Student: The target is profilin, an actin-binding protein, with this sequence: MSWQDYVDKQLLGTKCVTKACIAGLDGAVWAKSDGFEVSKEEVAKLVAGFDNQDILTGSGVTLAGQRYIYLSGTDRVIRAKLGKVGVHCMKTTQAVVVSLYEDPIQPQQAASVVEKLGDYLVSCGY

The starting design is an antibody Fv: VH: EVQLVQSGAEVKKPGASVKVSCKASGYTFTKHELHWVRQAPGQGLEWIGYIAPLLDMATYARKFQGRVTMTADTSTSTVYMELSSLRSEDTAVYYCARLARNKLNKDDYWGQGTLVTVSS VL: DVQVTQSPSSLSASVGDRVTITCRSSQSINSPPVPIYISWYLHKPGKAPQLLIYETSNRYSGVPDRFSGSGSGTDFTLTISSLQPEDFATYYCQQHSLFSVTFGQGTKVEIK

Predicted starting complex, target first:
Amino acid sequence: MSWQDYVDKQLLGTKCVTKACIAGLDGAVWAKSDGFEVSKEEVAKLVAGFDNQDILTGSGVTLAGQRYIYLSGTDRVIRAKLGKVGVHCMKTTQAVVVSLYEDPIQPQQAASVVEKLGDYLVSCGY
Amino acid sequence: EVQLVQSGAEVKKPGASVKVSCKASGYTFTKHELHWVRQAPGQGLEWIGYIAPLLDMATYARKFQGRVTMTADTSTSTVYMELSSLRSEDTAVYYCARLARNKLNKDDYWGQGTLVTVSS
Amino acid sequence: DVQVTQSPSSLSASVGDRVTITCRSSQSINSPPVPIYISWYLHKPGKAPQLLIYETSNRYSGVPDRFSGSGSGTDFTLTISSLQPEDFATYYCQQHSLFSVTFGQGTKVEIK
């Protein structure tokens, strides 16, 4: 069992997200889906945006070189979108779960999967 | 408050299987993993694996891969550990446990243990 | 899997002695991306193991302050500052990560 198994089985395997990564709060990527080249800098900016949404509301959420329009956020969840592609991210105690989904996947399907995993990691001390 | 209550002692022959249960109470069953740890006579503690009921996911120690299966029944808050192809070396007390990890998951609770005896 | 090795395998001591047990992990606790944590358990025959120390140095609820843990990297120590009659037991270090748990082989502390 590895972080890659979590990405593959608990995120991608649900077919409720199309790309995903799990990263540390410092921005270091621990595991990711193929071709989802999210940088440390992109993750670090995303993580900062959970505490201060102004970081993201003007500039958007950039992941793997693509900018997404900020939709909403709390201290734990950030949502963004560009066209048919949605973003759902959840911060845990030690990590951030980052996901993309596309039509016909609905936002609540991605949210359910991402937040189920995020809530589990929090209960485990991650 | 938190209790882990295990099924009773078992006597098995080599080649058989054993299924030990662990009923949890006093906490939200689906939010925590449950581990299985054993101790054979004269030996140290040996981790077998855990099950995460919320994710329907189990992780096994390499030594037990292929012989152990863990399942959970959320309706009864019970986990099961089944060990197959038993040998005399599998004679041990088997514990289910919630194991502390760090300050953010520091609860540590153990079942009373289940003696499994494998003899010809 | 991460391995942990304890030293010594056994020792004899008297009430009031200072006892030190060491544990070496095959993987550093500072090794990303998988955080690992070191704990110490006490085990007496016929009883479930009892947690003493979690995350290197934190005493579990109800554990007397004569028990302390320290260490970093791959090297960890459990210290009992003044051994009491109830402390004669077998002690285990444990590595715990999201993906695996490993116990050391144990250290039996016997009355001299």

How does it sit?

Tutor: All structures and binding effects here are computed, not measured. Numbering is sequential along each chain; binder residues are marked heavy or light, and the rest are profilin's.

The Fv covers both ends of profilin's sequence. Light F99 lies against M1, S2, W3 and Y6, while light L98 bridges W3, Y6 and Y126. Heavy CDR-H2 rests on helical residues including Y6, Q10 and Y120, and CDR-H3 hydrogen-bonds to the backbone of C124 and G125.

Student: What does light V34N do in the first round?

Tutor: Predicted affinity is higher, so it enters the baseline. In CDR-L1, the valine only grazes W3, and the asparagine has no steady partner. Heavy E33 gains contact with C124, but the contacts offer no clear explanation.

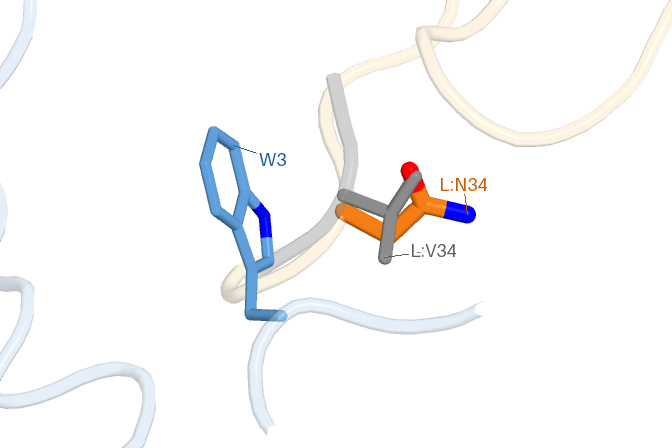
Light V34N beside target W3, with the old side chain gray, the new one orange and target residues blue. The close-ups each come from a single predicted structure, whose polar contacts are dashed; the text goes by what most predictions agree on, which may be fewer bonds.

Student: What about heavy L55E with light L98F?

Tutor: The pair is strongly disfavored by the calculation and is dropped. Heavy L55 touches Y6, Q10 and Y120, whereas glutamate keeps only Q10 and loses the backbone hydrogen bond there. Light F98 retains leucine's contacts and adds L121 and C124. Placing charge beside aromatic rings may be costly, though neither substitution is tested alone.

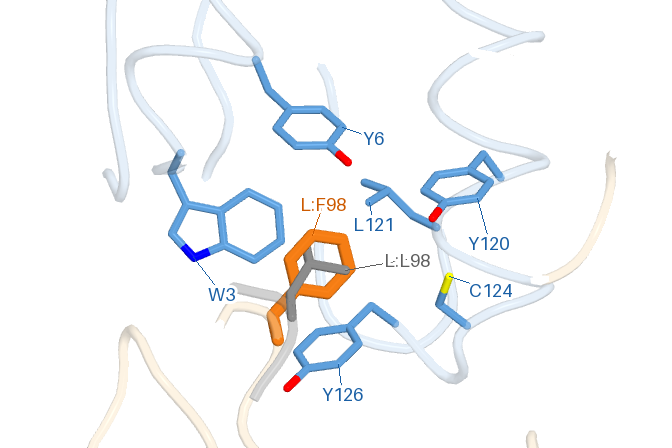
Light L98F among target W3, Y6, Y120, L121, C124 and Y126.

Student: And light Y37H?

Tutor: Predicted affinity is about the same, and the baseline stays. The CDR-L1 tyrosine hydrogen-bonds to Q94 and leans on Y126; histidine merely brushes C124. Those tyrosine contacts appear dispensable.

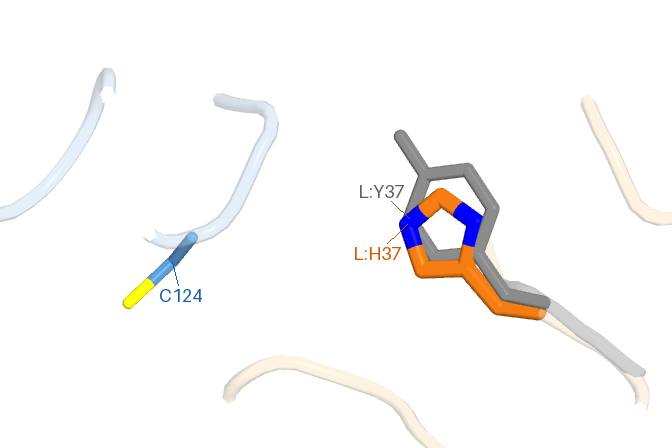
Light Y37H near target C124, with the old binder laid onto the new pose.

Student: How does heavy T30A fare?

Tutor: The calculation is essentially indifferent, so threonine remains. It sits in CDR-H1 just within reach of Y120, and alanine makes no lasting contact, suggesting a peripheral position.

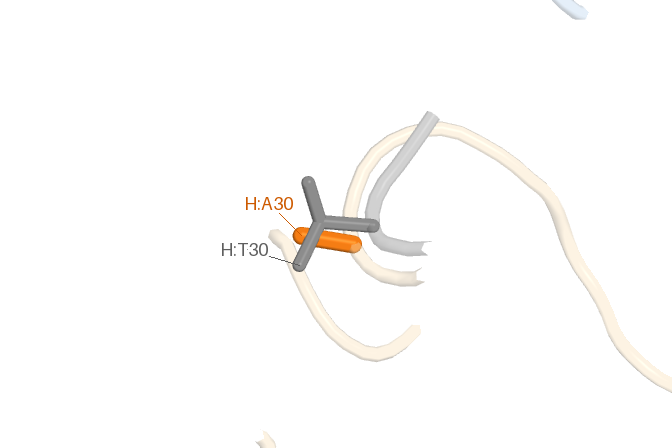
Heavy T30A, with no target residue close enough to draw.

Student: Suppose heavy T30Y, E33F and Y50M come together?

Tutor: They are predicted to impair binding and are not kept. Heavy E33 hydrogen-bonds to Y120 and touches C124, while phenylalanine only rests against Y120. Heavy Y30 and M50 lose their predecessors' faint contacts. The missing hydrogen bond is a plausible cause, but it is not isolated.

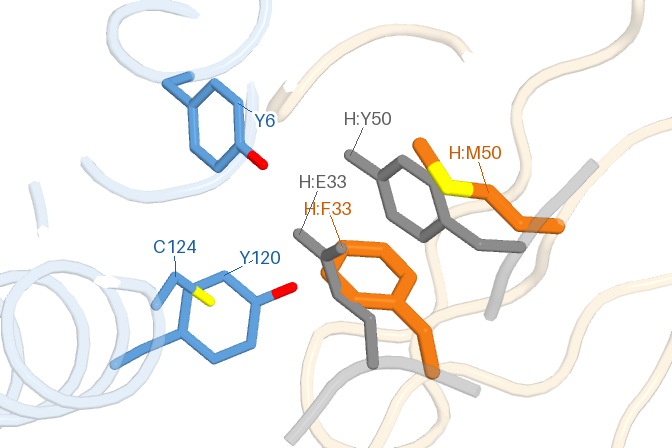
Heavy E33F and Y50M with target Y6, Y120 and C124.

Student: What happens with heavy T30I, heavy Y50R and light F99L?

Tutor: Predicted binding hardly changes, and the baseline stands. Light L99 holds M1 and S2 but lets go of W3 and Y6. Heavy R50 hydrogen-bonds to Y6, which the tyrosine only skimmed, and heavy I30 has no stable contact. The new bond may offset the lost packing.

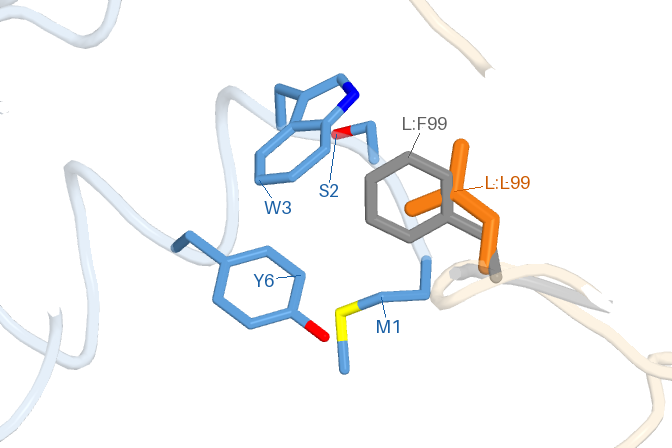
Light F99L with target M1, S2, W3 and Y6.

Student: And a round of heavy E33I, L54W and R101M?

Tutor: Predicted affinity is lower, so none carries forward. Heavy I33 touches Y120 and C124 but cannot keep glutamate's hydrogen bond. Heavy W54 retains Y120 and loses K116. Heavy M101 rests on C124 without arginine's bond to that backbone or its contact with Y126. Trading polar bonds for hydrophobic contact may suit this patch poorly.

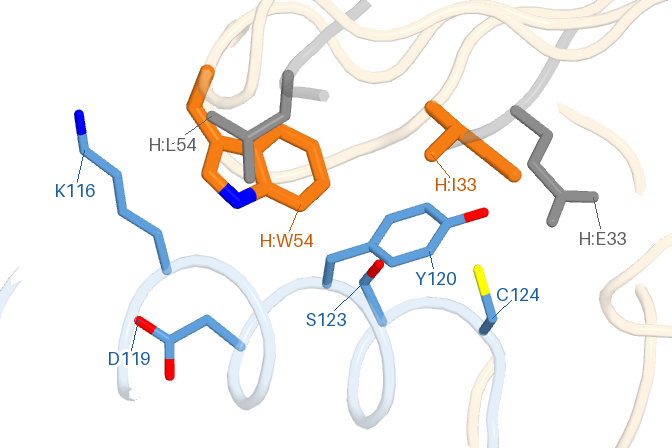
Heavy L54W and E33I with target K116, D119, Y120, S123 and C124.

Student: What does light F99V do alone?

Tutor: It is predicted to impair binding greatly, and phenylalanine stays. Valine reaches M1 and S2 but neither W3 nor Y6, and light P33 loses its backbone hydrogen bond to W3. Leucine lost the same packing without a net penalty, but it is longer and came with substitutions that may have compensated.

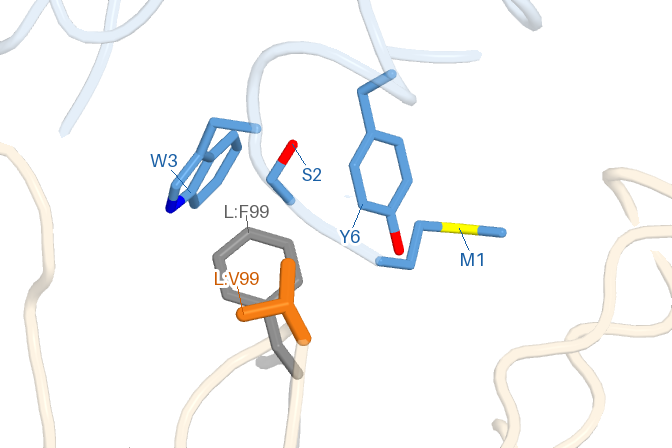
Light F99V with target M1, S2, W3 and Y6.

Student: How about heavy L54Y, heavy L104R and light P35L?

Tutor: The calculation favors this set, and all three join the baseline. Light P35 touched Y126; leucine adds G125 and a backbone hydrogen bond to Y126, perhaps because replacing proline frees the backbone and supplies an amide hydrogen. Heavy position 104, in CDR-H3, shifts from T93 and G125 to V122. Heavy Y54 keeps K116 but loses Y120, which gains a hydrogen bond with heavy Y50. No single substitution can take the credit.

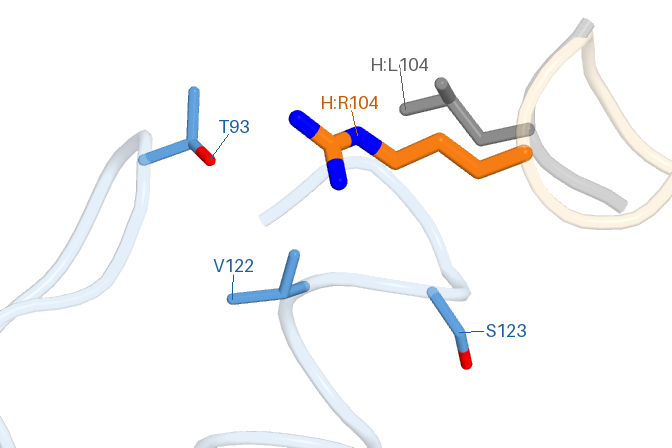
Heavy L104R near target T93, V122 and S123, with the old binder laid onto the new pose.

Student: What follows from heavy Y50V with light F99Y?

Tutor: Predicted affinity is far lower, and both are discarded. Heavy V50 loses the hydrogen bond to Y120 and finds no steady replacement. Light Y99 keeps M1 and S2 but loses W3 and Y6. Both chains give up aromatic partners, so either could be responsible.

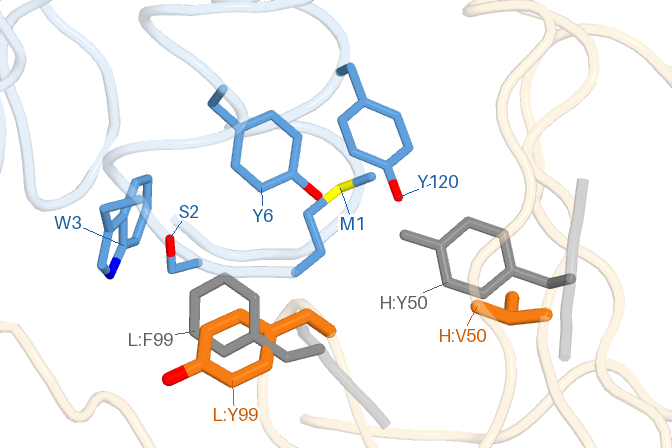
Light F99Y and heavy Y50V with target M1, S2, W3, Y6 and Y120.

Student: And heavy R101N?

Tutor: Predicted affinity is roughly level, so arginine is retained. In this baseline it lies against C124, while asparagine only grazes S123 and C124. That packing seems to contribute little.

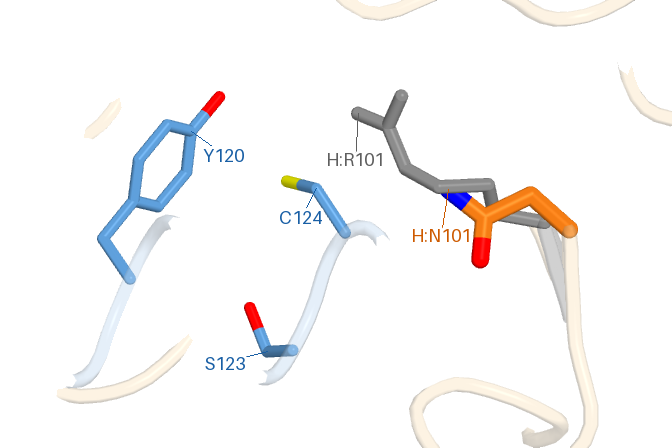
Heavy R101N near target Y120, S123 and C124.

Student: What about heavy N105Q with light L98I?

Tutor: Together they are predicted to improve binding, giving a new baseline. Heavy N105 scarcely reaches S123, whereas glutamine, one methylene longer, lies against it and forms a hydrogen bond. Light I98 keeps W3, Y6, C124 and Y126, exchanges L121 for Y120, and adds a backbone hydrogen bond to Y6. Extra reach and different branching could both help.

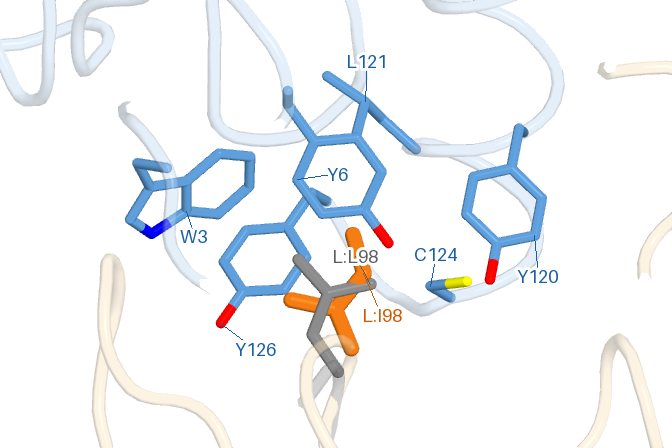
Light L98I among target W3, Y6, Y120, L121, C124 and Y126.

Student: How does light F99Y fare by itself?

Tutor: It is heavily disfavored by the calculation and is left out. Again M1 and S2 remain while W3 and Y6 are lost, and heavy Y50 also loses its bond to Y120. An aromatic ring alone is evidently not enough; the added hydroxyl may be hard to accommodate.

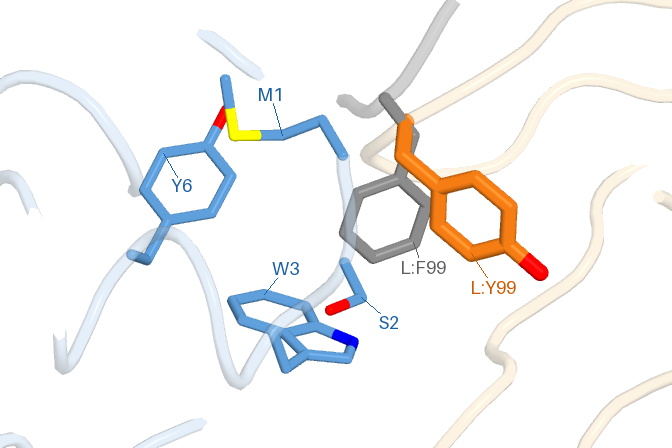
Light F99Y with target M1, S2, W3 and Y6.

Student: And heavy Y54I with light N34D and L35Y?

Tutor: Predicted affinity is lower, leaving the baseline unchanged. Heavy I54 contacts K116 and Y120, where tyrosine now only brushes K116. Light position 34 moves its faint contact from Y126 to W3, and light Y35 keeps Y126 while trading G125 for W30 and Q94. Meanwhile, heavy N102 and Q105 lose their hydrogen bonds to S123, which may outweigh the added packing.

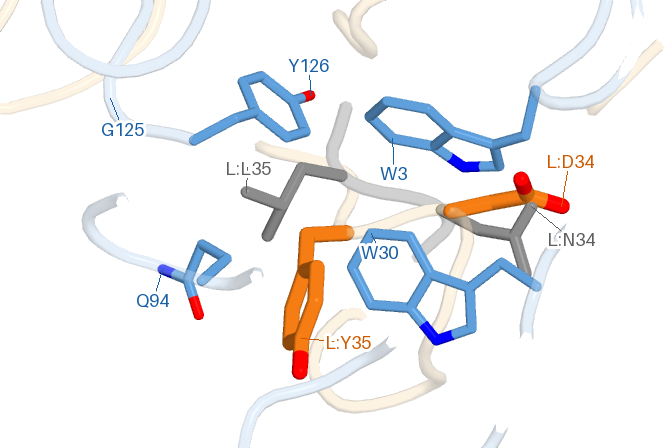
Light L35Y and N34D with target W3, W30, Q94, G125 and Y126.

Student: What does light P33M do?

Tutor: The calculation disfavors it, so proline stays. Both residues contact W3 and W30 and make backbone hydrogen bonds to W3 and Y126, so their own contacts do not explain the result. Neighbouring light P32 loses W30, suggesting that proline helps shape CDR-L1.

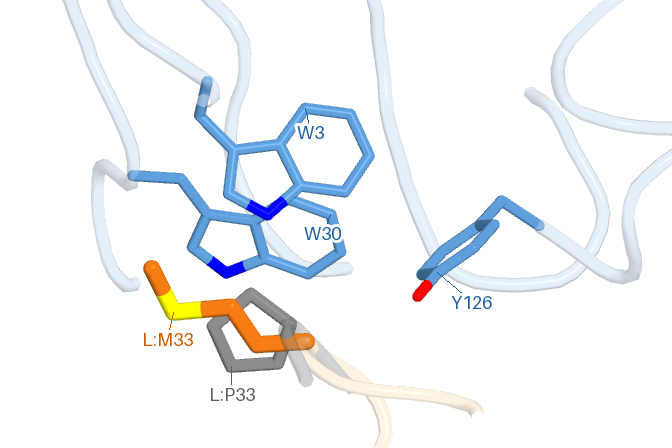
Light P33M with target W3, W30 and Y126.

Student: Which design is best overall?

Tutor: The one carrying heavy L54Y, L104R and N105Q with light V34N, P35L and L98I. Its predicted affinity is far higher than the starting design's, and its interface is modelled with confidence. Its sequence is: VH: EVQLVQSGAEVKKPGASVKVSCKASGYTFTKHELHWVRQAPGQGLEWIGYIAPYLDMATYARKFQGRVTMTADTSTSTVYMELSSLRSEDTAVYYCARLARNKRQKDDYWGQGTLVTVSS VL: DVQVTQSPSSLSASVGDRVTITCRSSQSINSPPNLIYISWYLHKPGKAPQLLIYETSNRYSGVPDRFSGSGSGTDFTLTISSLQPEDFATYYCQQHSIFSVTFGQGTKVEIK

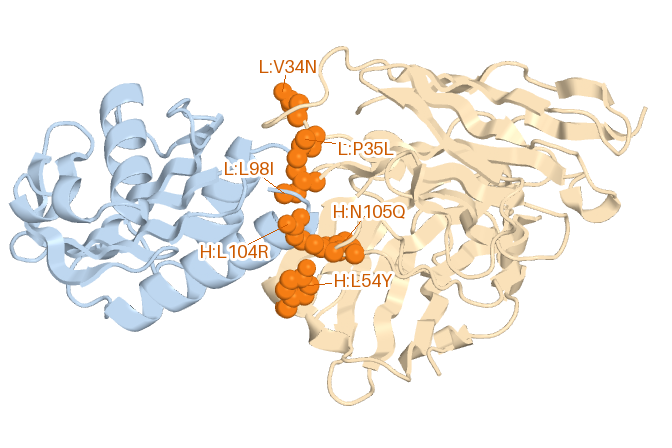
The whole final complex, with the target pale blue, the binder pale orange and side chains that differ from the start as orange spheres.

Student: So what does profilin want from a binder?

Tutor: The predictions favor closely fitting hydrophobic side chains over its aromatic patch. The clearest case is phenylalanine at light 99, against W3 and Y6. Proline is also preferred at light 33, beside W3 and W30. Light I98 and L35 cover Y126, though each is supported only as part of a group, and heavy L55 and M57 provide nonpolar contact with Y120.

Around the C-terminal helix, the favored design supplies hydrogen-bonding side chains: heavy E33 and Y50 for Y120, and heavy N102 and Q105 for S123. Heavy 30, heavy 101 and light 37 look more tolerant.

The predictions argue against valine or tyrosine at light 99 and methionine at light 33. Less certainly, because the substitutions came in combination, they discourage glutamate at heavy 55 and nonpolar replacements at heavy 33 or 50.